Student: Which surface of the target does this nanobody cover?

Tutor: The target is S-protein homolog 13 (SPH13) from Arabidopsis thaliana, and the site spans strands, loops and a helical stretch. All structures and binding outcomes here are computed predictions, not measurements.

Student: The target sequence is: GRLELKNEISGVASVRKAKLAVRCWSNEDDLGWNMLKPKQSRIWKFTTMNMWPFQKTEFRCQFRSGFGTTNEDVVTVFSVKDGFRKQCGVGGDECFWVAKRDGFYLRRIVKDGGGDSRKKYVDVLKSKWVWKW

The starting binder, numbered sequentially rather than by an antibody scheme, is: QVQLQESGGGLVQAGGSLRLSCAASGFTFDDDAMGWYRQAPGKEREFVASISWMGNNKYADSVKGRFTISRDNAKNTVYLQMNSLKPEDTAVYYCARLEFDSTTWTYDYWGQGTQVTVSS

The two are predicted to dock like this:
Amino acid sequence: GRLELKNEISGVASVRKAKLAVRCWSNEDDLGWNMLKPKQSRIWKFTTMNMWPFQKTEFRCQFRSGFGTTNEDVVTVFSVKDGFRKQCGVGGDECFWVAKRDGFYLRRIVKDGGGDSRKKYVDVLKSKWVWKW
Amino acid sequence: QVQLQESGGGLVQAGGSLRLSCAASGFTFDDDAMGWYRQAPGKEREFVASISWMGNNKYADSVKGRFTISRDNAKNTVYLQMNSLKPEDTAVYYCARLEFDSTTWTYDYWGQGTQVTVSS
Repeated sequence: GRLELKNEISGVASVRKAKLAVRCWSNEDDLGWNMLKPKQSRIWKFTTMNMWPFQKTEFRCQFRSGFGTTNEDVVTVFSVKDGFRKQCGVGGDECFWVAKRDGFYLRRIVKDGGGDSRKKYVDVLKSKWVWKW
Repeated sequence: QVQLQESGGGLVQAGGSLRLSCAASGFTFDDDAMGWYRQAPGKEREFVASISWMGNNKYADSVKGRFTISRDNAKNTVYLQMNSLKPEDTAVYYCARLEFDSTTWTYDYWGQGTQVTVSS
């Protein structure tokens, strides 16, 4: 499996406003807070097959942007459950998430030409930023 | 050199109104969130209101419905309209800039404060 989180926040006068703080964890490990600069990605590659004692793969994250946080304090960004995997697009083994100025999006691959270096994407809004400070 | 300068404080009768202003300089005001805090004698500084660059706001429960925070980005100024003032609103009011740092939002710069006194 593959999980990508990308910061595409733009259209701001201050670069510090375009930063994205993410804290992600699985059942086993808390990866702590990490800062994504504009256009920066964080990528995790992992096996989706259950391995004893790690029998399920689920990634959850908290997000804080210069514009607020997600509606839900904790967002599931990857799960091996069939209902979740289908939302990520073709194959359901790779999930892409994109932060934009107005909110947090799921980026779905809608066409993959194999050898074509240009993939087609549809960005689906999952949460507008919510101001809580 | 970030500068925040409060004004508009004074003495007012209970039930009255005041409008505080906070003039900002030395940074890009349009992209920043701003807030008001207050400190009464012998008490800790407490949150009053905040406003995001988009105009979203938050209020302490004790002032909700009576106070309104607003901003004028053309004048680099944030306002606090205080209505239905009560003696317990007596405090020094501080304007502050919220800064996104690492993993959270913190107040990184404060004004000098303006005194508000509400007599009964």

Would you expect the binder mutations Met54Asp+Trp105Leu to destabilise the complex?

Tutor: Yes, it is likely destabilised. The mutations put an acid in CDR2 and remove a large ring from CDR3, but neither design has a reliable pose, so contacts cannot say why. The start remains the reference, our best design so far.

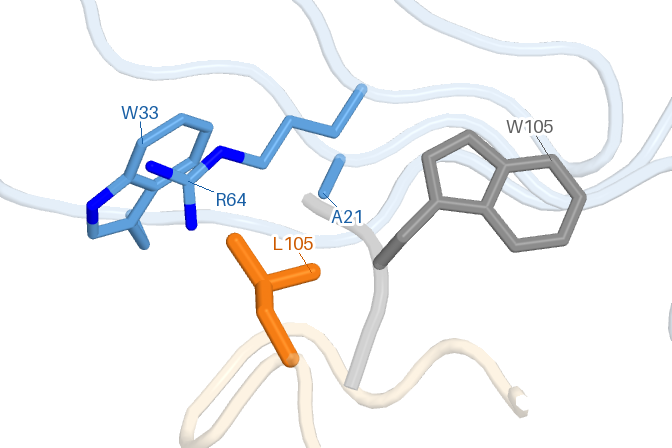
Trp105Leu near target Ala21, Trp33 and Arg64, with the old binder laid onto the new pose, the old side chain gray, the new orange and the target blue. The close-ups each come from a single predicted structure, whose polar contacts are dashed; the discussion ignores those that don't recur across predictions.

Student: Is Met54Glu+Lys58Tyr a favourable change for binding?

Tutor: Yes, it is predicted to be favourable, and becomes the reference. A credible pose emerges, with CDR2's Glu54 against target Phe67 and Tyr58 against target Lys132. Replacing a lysine near another lysine may relieve repulsion, but this trial cannot separate the two mutations.

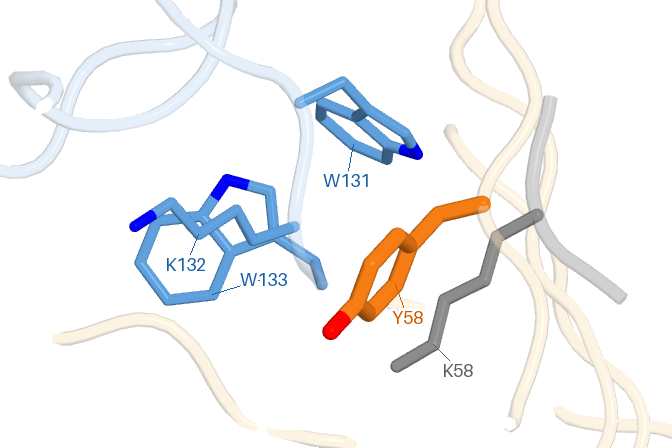
Lys58Tyr with target Trp131, Lys132 and Trp133.

Student: Does Leu98Asn strengthen binding?

Tutor: No, predicted binding gets far weaker. In the reference, this CDR3 leucine rests against target Trp131 and Trp133; with asparagine, the binder cannot be placed reliably. A polar amide probably suits those rings poorly.

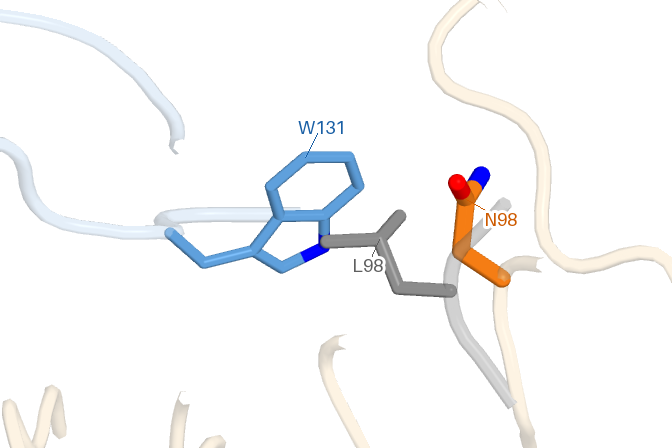
Leu98Asn with target Trp131, the old binder overlaid on the new pose.

Student: How does Glu54Asp affect the thermodynamic favourability of binding?

Tutor: It is predicted to go down. Binder Glu54 lies against target Phe67, whereas aspartate leaves the pose uncertain. The charge is unchanged, so glutamate's extra methylene may supply needed reach.

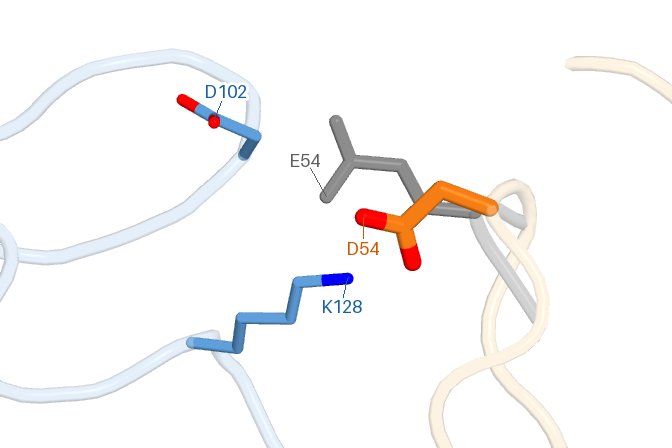
Glu54Asp with target Asp102 and Lys128, the old binder overlaid on the new pose.

Student: Would you expect Leu98Ser to destabilise the complex?

Tutor: Yes, it is likely much less stable. Leucine's packing with target Trp131 and Trp133 again gives way to an unresolved pose. Both polar replacements fare badly, suggesting a need for hydrophobic bulk.

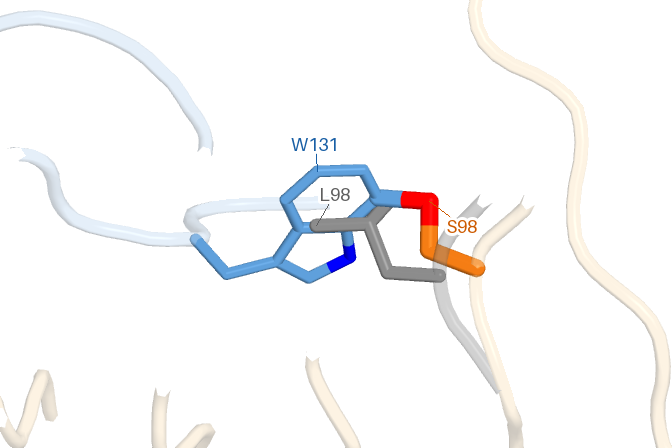
Leu98Ser with target Trp131, the old binder overlaid on the new pose.

Student: Could you say whether Ser52Ala is favourable?

Tutor: No, the prediction is strongly unfavourable. This CDR2 serine touches target Trp131, and the alanine variant has no dependable pose. Only a hydroxyl is removed, so it seems important, although no hydrogen bond to the target explains why.

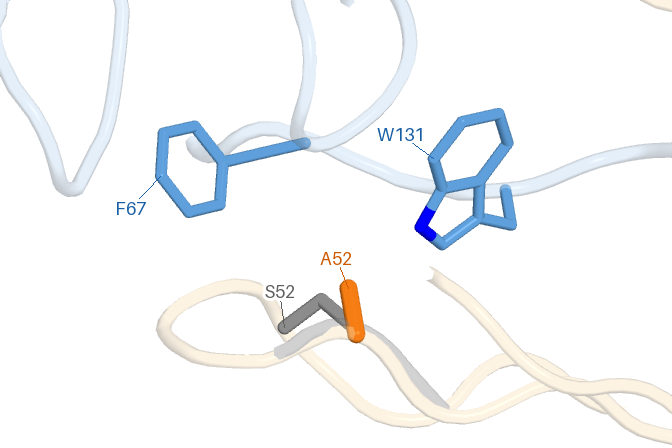
Ser52Ala with target Phe67 and Trp131, the old binder overlaid on the new pose.

Student: Does Asp32Tyr strengthen binding?

Tutor: Yes, modelled binding is far stronger, making this the reference. Position 32 in CDR1 trades a salt bridge with target Arg16 for packing against it. Binder Asp31 also gains a backbone hydrogen bond to that arginine, and binder Trp53 meets target Gly66. A ring against arginine may bury more surface, at a lower cost in shed water, than a carboxylate.

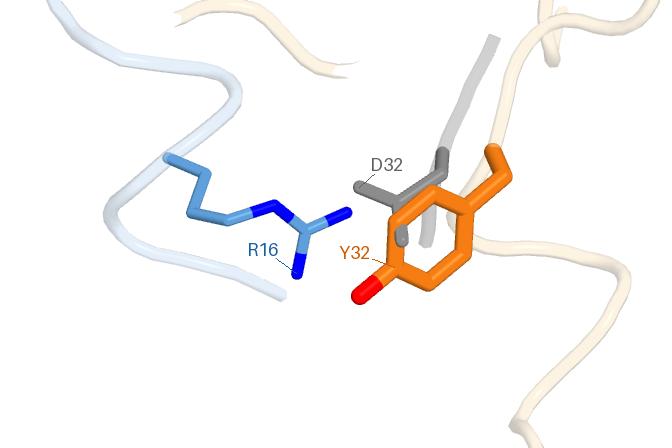
Asp32Tyr with target Arg16.

Student: What happens to the favourability of binding with Asn56Ile+Thr104Ala?

Tutor: It is expected to fall, so neither is kept. In CDR2, Ile56 preserves the packing on target Trp131 and adds a backbone hydrogen bond, but in CDR3, Ala104 only grazes target Arg64, where threonine packs. Elsewhere, CDR1 gains hydrogen bonds, while binder Phe47 and Tyr58 lose target Trp133 and Trp131 respectively. Lost packing may outweigh the gains, though neither mutation can be blamed alone.

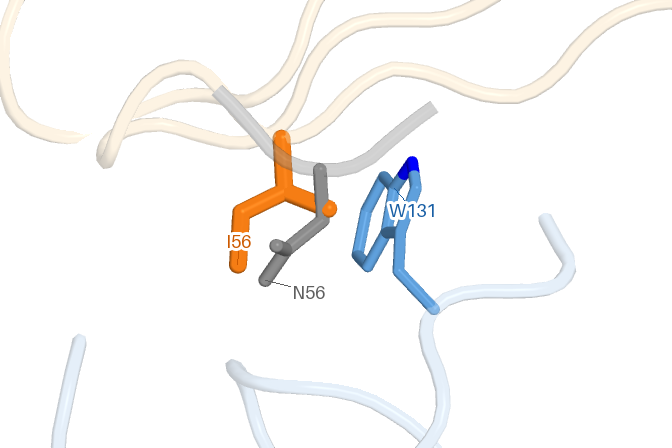
Asn56Ile with target Trp131.

Student: Would you expect Trp105Ser to destabilise the complex?

Tutor: Yes, it is likely greatly destabilised. Binder Trp105 hydrogen-bonds to the backbone of target Ser65 and nestles against target Gly66, Trp131 and Trp133. Serine yields no trustworthy pose, presumably because it is too small to span them.

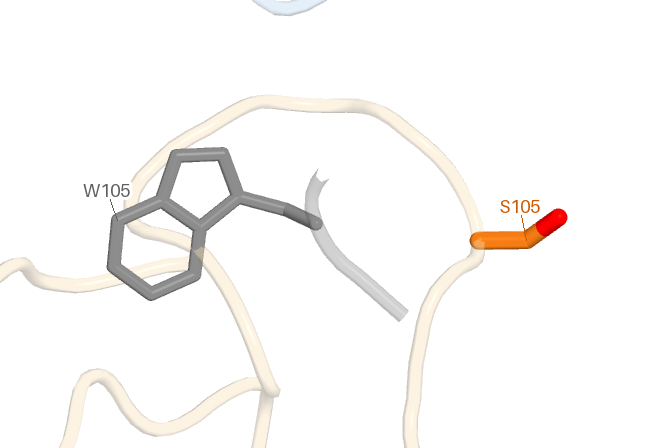
Trp105Ser, the old binder overlaid on the new pose, with no target residue near enough to draw.

Student: Is Ser52Phe a favourable change?

Tutor: No, it is predicted to be very unfavourable. Serine fits beside target Trp131, but phenylalanine leaves the docking unsettled. Since alanine also fares badly, the position seems to need something both small and polar.

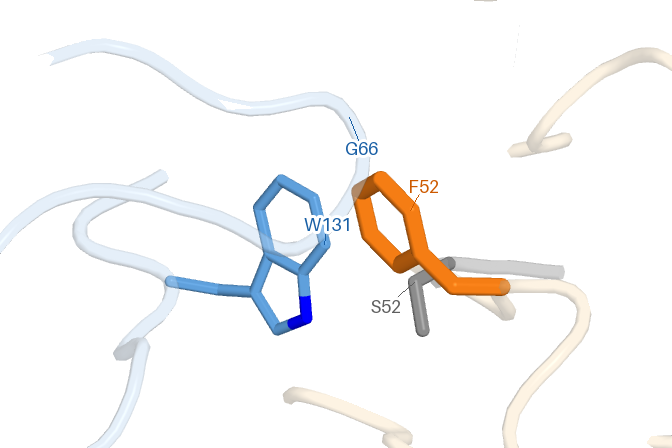
Ser52Phe with target Gly66 and Trp131.

Student: Does Asn57Thr+Thr104Asp strengthen binding?

Tutor: Yes, computed binding strengthens, and both join the reference. Binder Asp104 keeps threonine's packing against target Arg64 and adds a salt bridge, while CDR2's residue 57 hardly reaches target Trp131 in either form. Binder Glu99 also gains contact with target Arg16, and binder Thr103 with target Ala21 and Asn34. The charge pair is a plausible explanation, but neither mutation is tested alone.

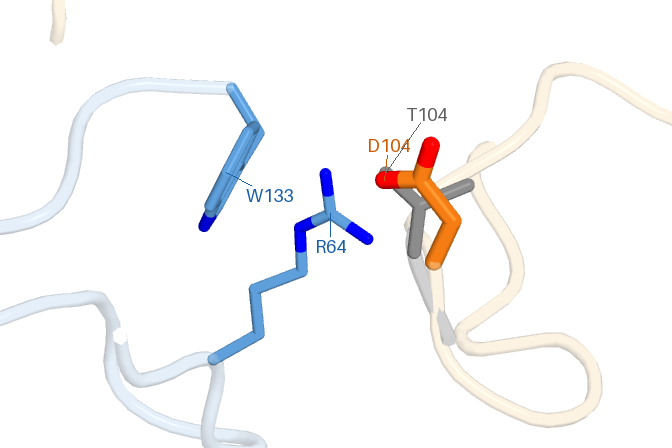
Thr104Asp with target Arg64 and Trp133.

Student: How is the favourability of binding affected by Asn56Lys+Thr103Glu?

Tutor: It probably goes down in the prediction, so the reference stands. Binder residue 56 touches target Trp131 either way. In CDR3, Glu103 retains target Trp33 and the backbone hydrogen bond to target Arg64, but loses threonine's packing with target Ala21, Asn34 and Met35. Compact threonine may fit these strands better, though the mutations' effects are entangled.

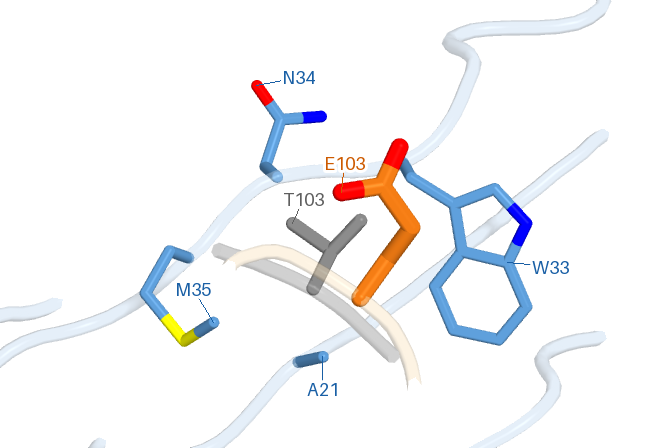
Thr103Glu with target Ala21, Trp33, Asn34 and Met35.

Student: Would you expect Ser50Val to destabilise the complex?

Tutor: Yes, a large loss of stability is predicted. This CDR2 serine hydrogen-bonds to target Trp131; valine has no hydroxyl and leans on target Trp133 instead. Binder Ala33 and Trp53 also lose target Trp131 and Phe67 respectively. New contacts, including a salt bridge from binder Asp101 to target Lys19, apparently cannot compensate.

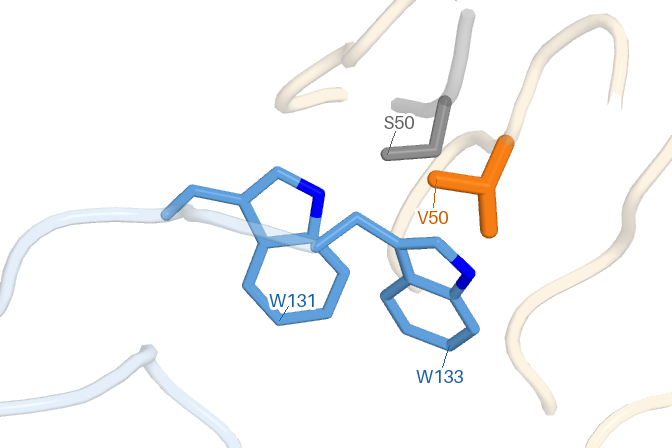
Ser50Val with target Trp131 and Trp133.

Student: Is Asp31Gln favourable for binding?

Tutor: No, it is modelled as unfavourable. In CDR1, Asp31 packs against target Lys17 and forms a salt bridge with it. Glutamine keeps the backbone hydrogen bond to target Arg16 and adds one to Lys17, but loses the packing and charge pairing, which probably matter more.

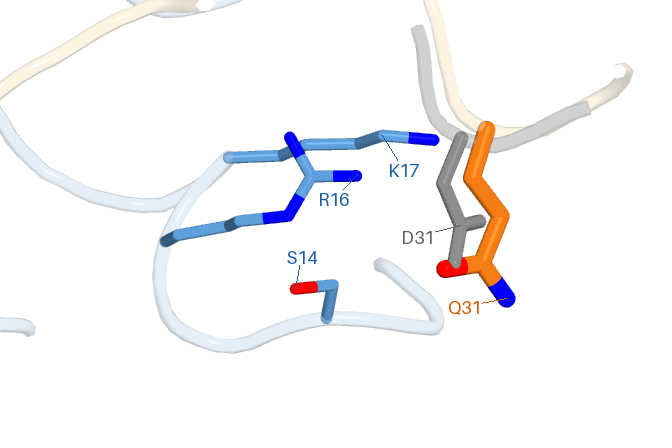
Asp31Gln with target Ser14, Arg16 and Lys17.

Student: Which design ranks best overall?

Tutor: The one carrying Asp32Tyr+Met54Glu+Asn57Thr+Lys58Tyr+Thr104Asp. It ranks far above the start, with moderate confidence in its predicted interface.

Its sequence is: QVQLQESGGGLVQAGGSLRLSCAASGFTFDDYAMGWYRQAPGKEREFVASISWEGNTYYADSVKGRFTISRDNAKNTVYLQMNSLKPEDTAVYYCARLEFDSTDWTYDYWGQGTQVTVSS

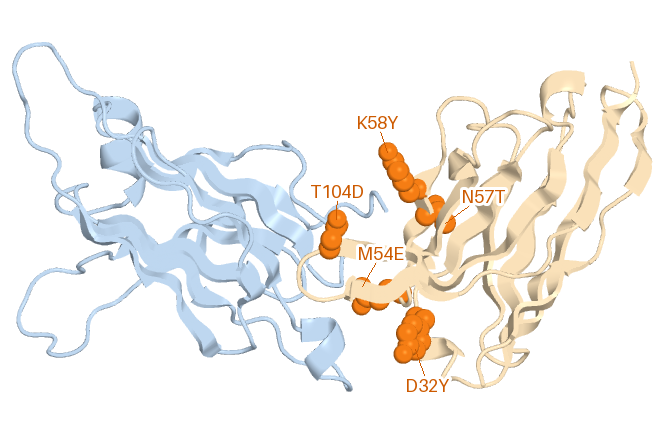
The whole final complex, target pale blue and binder pale orange, with side chains that differ from the start as orange spheres.

Student: What does this target want from a binder?

Tutor: Around target Trp131 and Trp133, the predictions favour hydrophobic bulk at binder Leu98 and Trp105 and small hydroxyl side chains at Ser50 and Ser52, with Tyr58 packing alongside. They also favour acids facing the target's basic residues: in the final design, binder Asp31, Glu54, Glu99 and Asp104 pair with target Lys17, Arg101, Arg16 and Arg64 respectively. Binder position 32 is the exception, preferring tyrosine to aspartate against target Arg16. Binder Trp53 and Phe100 add aromatic packing around target Gly66, and compact Thr103 probably suits the strands.

In the binder, the predictions argue against making 98 polar, shrinking 105, shortening Glu54, neutralising Asp31, or replacing the serines at 50 and 52 with hydrophobic residues.